Q: The starting design is this nanobody: QVQLQESGGGLVQAGGSLRLSCAVSGSSFSDYRFGWYRQAPGKQREFVASILSDGSTYYRDSVKGRFTISRDNAKNTVYLQMNSLKPEDTAVYYCNANRFDPYGDYYNEVYWGQGTQVTVSS
Its target is a polymer-forming protein from Celeribacter, or possibly one domain of it: MINLRRVMDEDRVFSESGSYDGLIARDAVVQEGVELRLQGVVGGNLVVKRGALVYLDATVGGAIRNEGGRILPVRVLEAPFLESA

Predicted starting complex, target first:
């Protein structure tokens, strides 16, 4: 059985708010004003546009480029400040 | 600041198992997210598995149920248990560490190991 999802998940552009938990094999772009909880993997760069809000729980293999949005760690949503060590 | 050294690769028959290790030196092991990536000849490096600081795990679909990523904070080591290996799993496997610093605004530290070869014969 061939896994067709690997072919479909190259670059991803998020134009609607919501959640994503999956594999993005290359770059991910979060469009202006989009609020996204991002889990799973971004194999390449994560680009966050003006006014976007990303709760980042994904592994990002490349650069994180914030172009006027906000990026918050997953700890803000799931665990209190004291969770680290 | 963080150095990664993979080990445990080798030659194995299809259906066999291997356990990769990634020894992590440097500061603050518990703050980092870790992942395993692989690269076959002539192909782009691809994601395999990741583990967050809270222990949450993520896998590409083709390895789900066969591979298990884990971390041992006492030994500063990340593991990849690979079961039911297939020839298509043949690749150089790389350990990755990353940390997003919310106080640094948009800062993502990324470190890579040197890789360890996994060869699965039919």
């Amino acid at each position: 059985m061939i896994n067709l999802r690997r072919v479909m998940d190259e670059d991803r552009v998020f134009s609607e708010s919501g959640s994503y938990d999956g594999l993005i094999a290359r770059d991910a772009v979060v469009q202006e004003g989009v609020e996204l909880r991002l889990q799973g993997v971004v194999g390449g760069n994560l680009v966050v546009k003006r006014g976007a809000l990303v709760y980042l729980d994904a592994t990002v293999g490349g650069a994180i480029r914030n172009e006027g949005g906000r990026i918050l760690p997953v700890r803000v949503l799931e665990a209190p400040f004291l969770e680290s060590a | 600041q963080v150095q990664l050294q993979e080990s445990g690769g080798g030659l194995v028959q299809a259906g066999g198992s291997l356990r990769l290790s990634c020894a992590v030196s440097g500061s603050s092991f518990s703050d980092y997210r870790f992942g395993w990536y692989r690269q076959a000849p002539g192909k782009q490096r691809e994601f395999v598995a990741s583990i967050l600081s809270d222990g949450s795990t993520y896998y590409r679909d083709s390895v789900k149920g066969r591979f298990t990523i884990s971390r041992d904070n006492a030994k500063n080591t990340v593991y990849l248990q690979m079961n039911s290996l297939k020839p298509e799993d043949t690749a150089v496997y790389y350990c990755n560490a990353n940390r997003f610093d919310p106080y640094g605004d948009y800062y993502n530290e990324v470190y890579w190991g040197q890789g360890t070869q996994v060869t699965v014969s039919s």
How does the nanobody sit, numbering each chain sequentially?

A: In CDR3, F100 rests against target L56, I64, I71 and P73, while N108 hydrogen-bonds to the backbone of target V60 and G62. R33 in CDR1 meets target D57 and A58, and Y58 in CDR2 meets target D21 and G40. From the framework, F47 covers target L23 and V41, and D61 pairs with target R5. All structures and effects on binding here are computed, presumably sensible guesses rather than measurements.

Q: What does the mutant with D54→W in CDR2 and Y106→I in CDR3 do?

A: Neither original residue touches the target consistently. Predicted affinity falls, and with no reliable placement of the mutant, the cause is unclear.

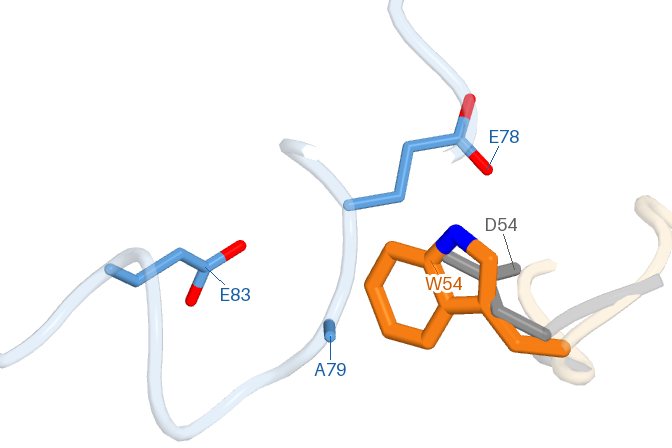
D54→W near target E78, A79 and E83, with the old side chain gray, the new one orange and target residues blue. In every panel, a dashed line is a polar contact in that particular model; a bond that most other predictions lack is treated as absent in the text.

Q: And L52→I in CDR2 with N96→I in CDR3?

A: L52 grazes target D57 and T59, and N96 has no stable partner. The pair is predicted to be neutral, though its binding geometry is uncertain. The starting design stays.

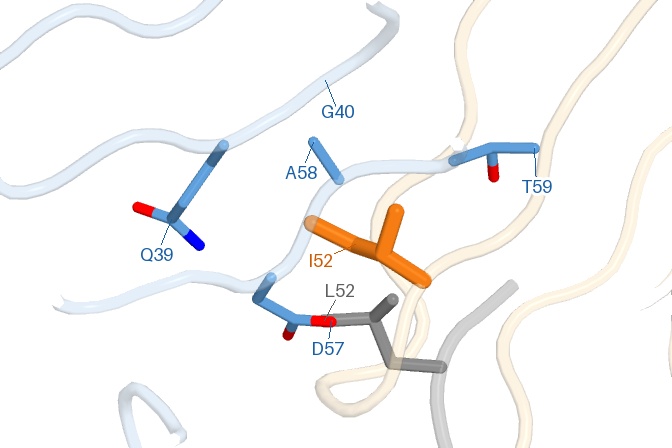
L52→I beside target D57, A58 and T59.

Q: What about D31→W in CDR1 with S53→T in CDR2?

A: D31 brushes target R75, while S53 makes no lasting contact. Predicted affinity hardly moves. Neither new residue engages, but the nanobody shifts: Q44 bonds to target R26, Y106 reaches target P73, and F100 leaves target I71. These may cancel out.

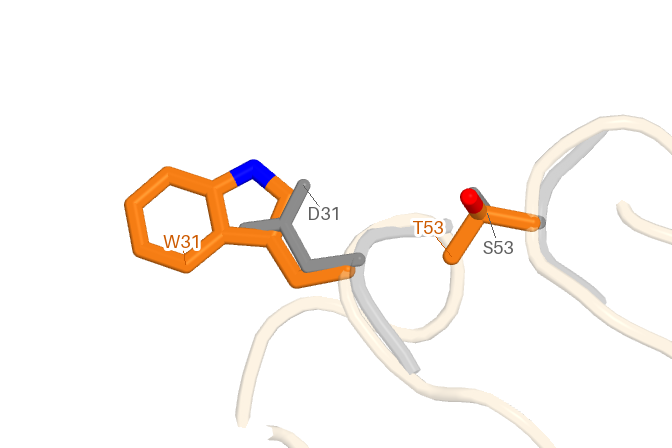
D31→W and S53→T, with the old binder laid onto the new pose.

Q: Within CDR3, what of N98→D with P102→K?

A: N98 skims target V60 and T59, and P102 lies against target P73. This mutant is expected to hurt. Its placement is unresolved, but new charges may suit these uncharged partners poorly.

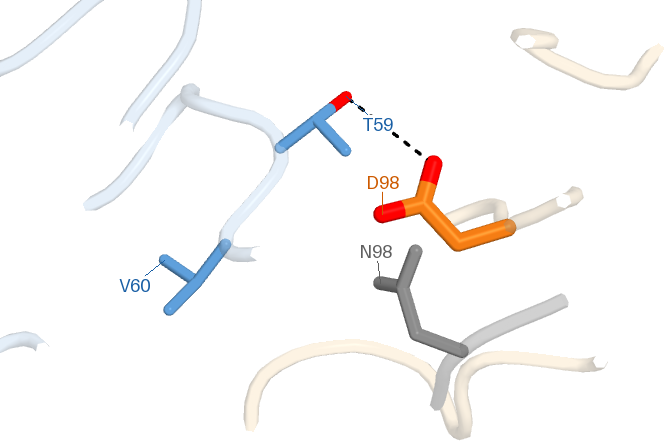
N98→D beside target T59 and V60.

Q: How about P102→F with Y107→D, in the same loop?

A: P102 again starts on target P73, and Y107 has no regular contact. Predicted affinity rises sharply, making this the best design so far and the base for what follows. F102 keeps the contact with target P73, and D107 remains unengaged. Aromatic rings often stack well on proline, but either change could be responsible.

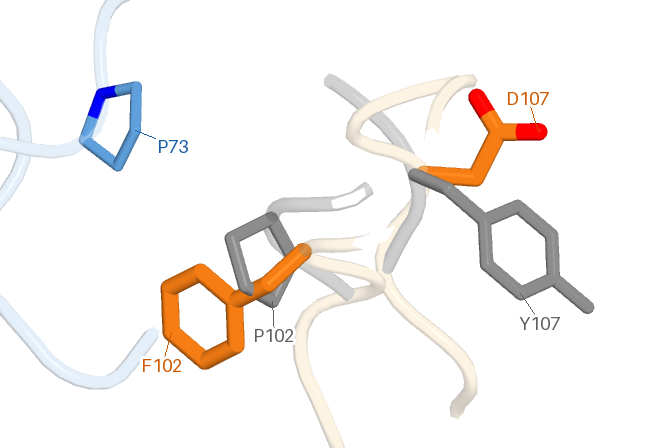
P102→F and Y107→D with target P73, the old binder laid onto the new pose.

Q: From there, what do L52→Y and F100→V do?

A: L52 now sits on target T59, and F100 on target L56 and I64. The changes are expected to reduce affinity. Y52 adds hydrogen bonds to target G40 and T59, and R33 and Y106 gain contacts, but V100 retains only target L56. Thinner coverage of that hydrophobic patch may outweigh the gains.

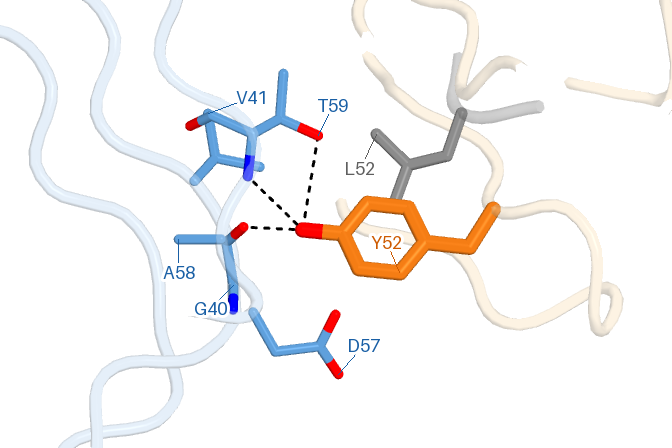
L52→Y among target G40, V41, D57 and T59.

Q: And R33→F with L52→T?

A: Both old residues lean on target T59. The pair is predicted to be deleterious. F33 lies against target A58 and T59, while T52 loses touch. Removing a positive charge near target D57, or the leucine's packing, could account for it.

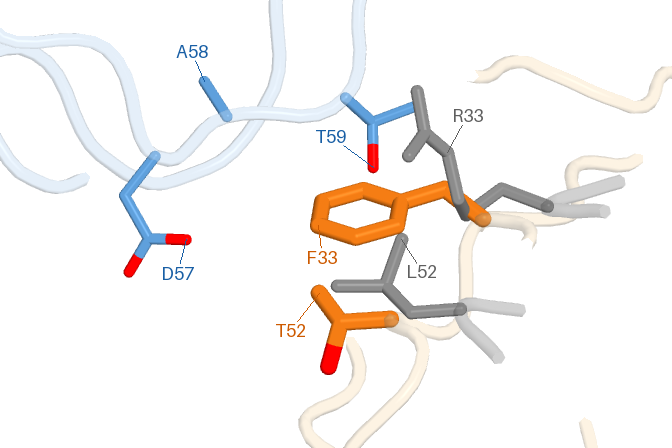
R33→F and L52→T beside target D57, A58 and T59.

Q: What happens with N96→D alone?

A: In the best design so far, N96 hydrogen-bonds to the backbone of target G61. Predicted affinity falls steeply, and no dependable pose emerges. Aspartate cannot donate a hydrogen bond as asparagine does. Since isoleucine seemed tolerable in the earlier pair, charge may be the larger problem.

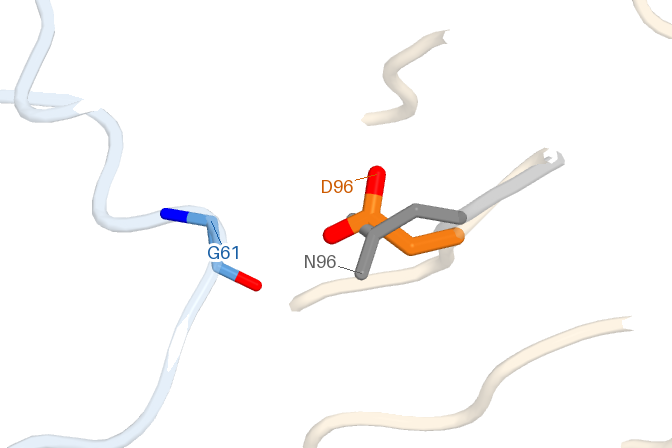
N96→D beside target G61.

Q: Suppose R33→F comes with Y58→R?

A: R33 contacts target T59, and Y58 lies across target R5, G40 and V41. This is expected to hurt badly. The new contacts are uncertain, although an arginine near target R5 could be repelled.

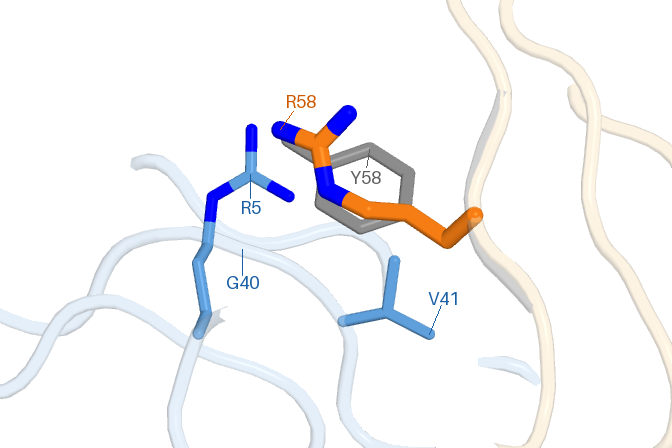
Y58→R near target R5, G40 and V41, with the mutant laid onto the earlier pose.

Q: What about F102→N with Y106→F?

A: F102 covers target P73, and Y106 just reaches target I71. The mutant is predicted to be strongly deleterious and cannot be placed reliably. A small polar amide may be a poor partner for proline, though the lost tyrosine hydroxyl could also matter.

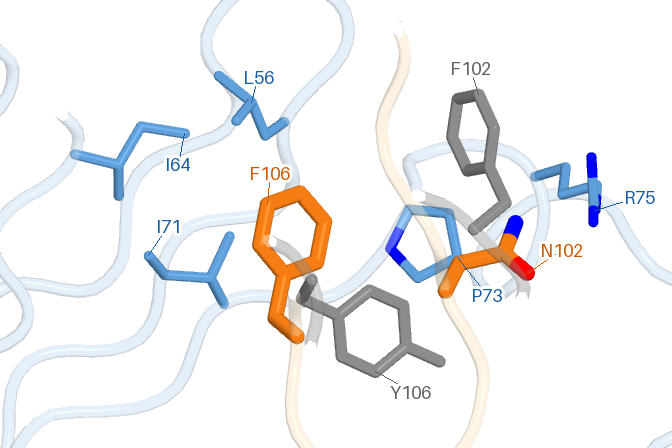
F102→N and Y106→F near target I64, I71 and P73.

Q: How does N98→I with N108→V fare?

A: N98 lightly touches target T59 through G61. N108 bonds to the backbone of target V60 and G62 and rests on target I64. Predicted affinity falls. I98 meets target T59 and V60, and V108 keeps target I64 without the backbone bonds. The nanobody shifts, gaining a salt bridge from D31 to target R75, among other contacts, but pulling F100 off target I64 and F102 off target P73. The gains apparently fail to compensate.

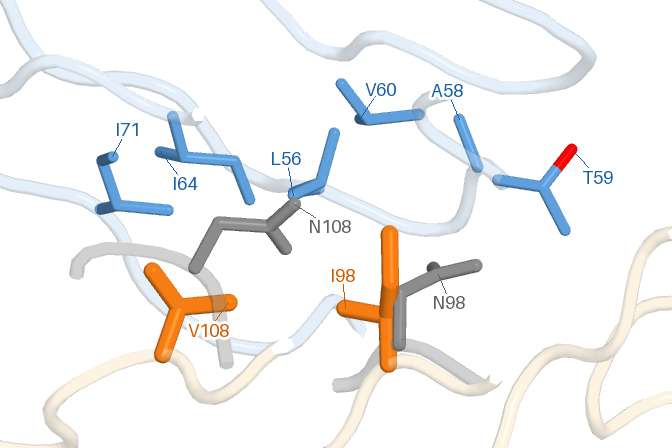
N108→V and N98→I near target T59, V60 and I64, with the old binder laid onto the new pose.

Q: And N108→I by itself?

A: This replaces the same amide that bonds to target V60 and G62. It is expected to reduce affinity greatly. There is no trustworthy pose, but isoleucine, like valine, has no side-chain group for hydrogen bonding, which suggests those bonds matter.

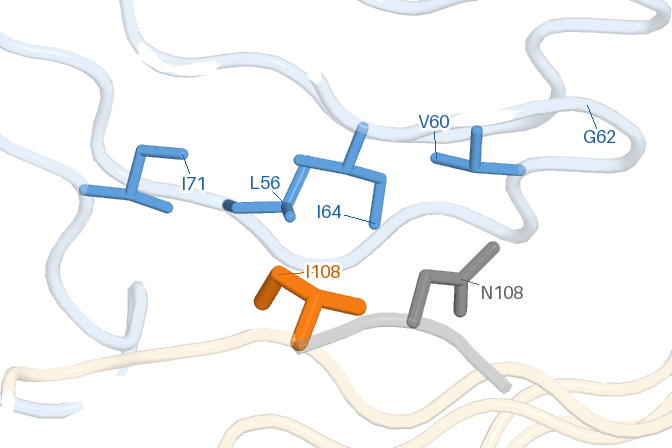
N108→I beside target V60, G62 and I64.

Q: What of R33→Y with N98→D?

A: R33 rests on target T59, and N98 grazes target T59 through G61. Predicted affinity drops a long way, with the geometry left in doubt. Losing the arginine and putting an acid near the target's backbone are both plausible causes.

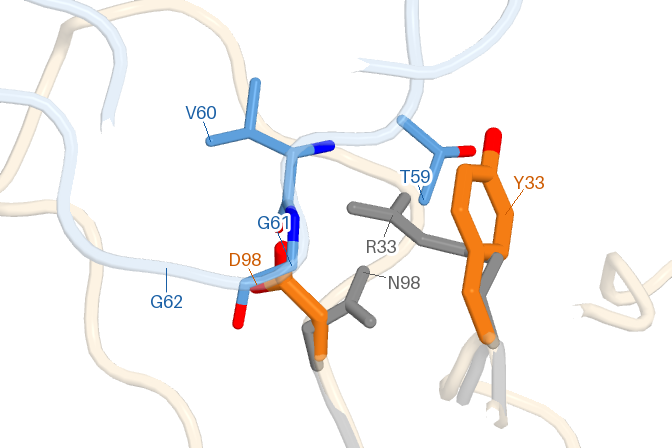
R33→Y and N98→D near target T59 through G62, with the mutant laid onto the earlier pose.

Q: What about Y58→F with V110→N in CDR3?

A: Y58 touches target R5, G40 and V41, and V110 lies over target G61 and G62. The pair is expected to help and becomes the best design so far. F58 adds target G22 and L23, N110 bonds to the backbone of target V60, and the backbone of D61 bonds to target D9. Better nonpolar packing and the new hydrogen bonds may both contribute.

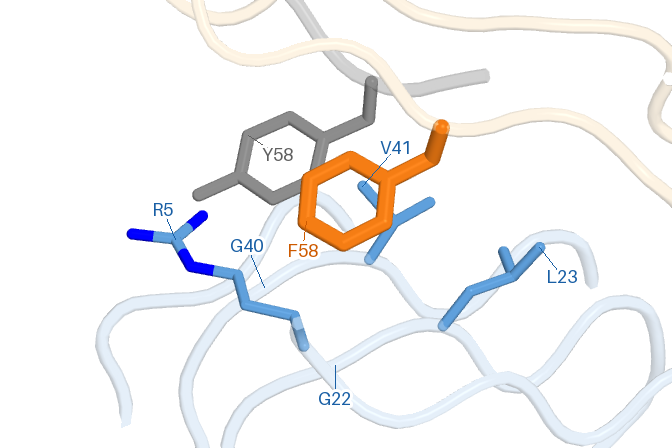
Y58→F among target R5, G22, L23, G40 and V41.

Q: And S56→G in CDR2 with F102→P?

A: S56 brushes target R5, while F102 contacts target L72 and P73. The result is predicted to be neutral, so neither change is kept. G56 is disengaged, P102 still meets target P73, and Y103 gains target R75. A ring at 102 therefore seems dispensable in this setting.

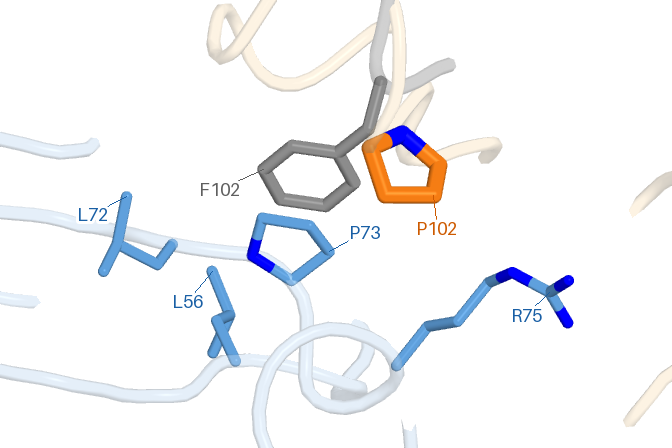
F102→P near target L72, P73 and R75.

Q: What do R33→N and D54→I do?

A: R33 now forms a salt bridge with target D57 and lies along target A58 and T59, whereas D54 has no steady partner. Predicted affinity falls heavily. N33 hydrogen-bonds to target T59, and I54 finds no partner. F58 also loses target L23, and D61 its bond to target D9. The missing salt bridge is a likely contributor.

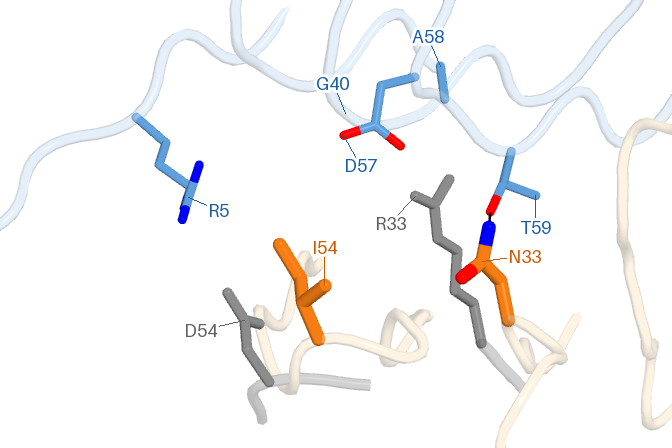
R33→N and D54→I near target D57, A58 and T59.

Q: How about F100→L?

A: F100 at this point rests on target L56. The change is predicted to be beneficial and is kept. L100 touches the same residue, so the contacts do not explain the gain, though leucine may simply fit more comfortably.

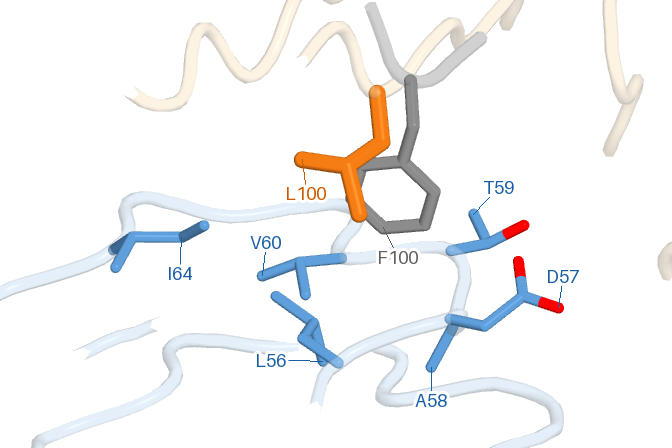
F100→L near target L56, A58 and I64.

Q: Which design is best overall?

A: The one carrying Y58→F, F100→L, P102→F, Y107→D and V110→N. Its predicted affinity is far above the starting design's, and its interface is modelled with confidence. Its sequence is: QVQLQESGGGLVQAGGSLRLSCAVSGSSFSDYRFGWYRQAPGKQREFVASILSDGSTFYRDSVKGRFTISRDNAKNTVYLQMNSLKPEDTAVYYCNANRLDFYGDYDNENYWGQGTQVTVSS

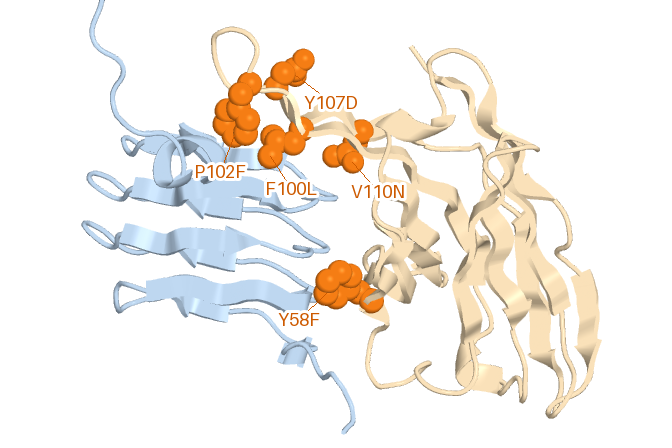
The final complex, with the target pale blue, the binder pale orange and the changed side chains as orange spheres.

Q: What does this target want from a binder?

A: The predictions favor neutral amides along the target's V60 to G62 backbone, where N98, N108 and N110 all form hydrogen bonds. The evidence is most direct for N108. They also favor hydrophobic cover on either side: F47 and F58 over target L23 and V41, and L100, F102 and Y106 across target L56, I64 and I71 through P73. Leucine is preferred to phenylalanine at 100, while 102 appears to accept phenylalanine or proline. Arginines answer the target's acids, R33 pairing with target D57 and R60 with target D9.

The predictions argue against aspartate at 96 and branched hydrophobic residues at 108. More tentatively, because these changes came in pairs, they disfavor replacing R33, or placing aspartate at 98, arginine at 58, or lysine or asparagine at 102.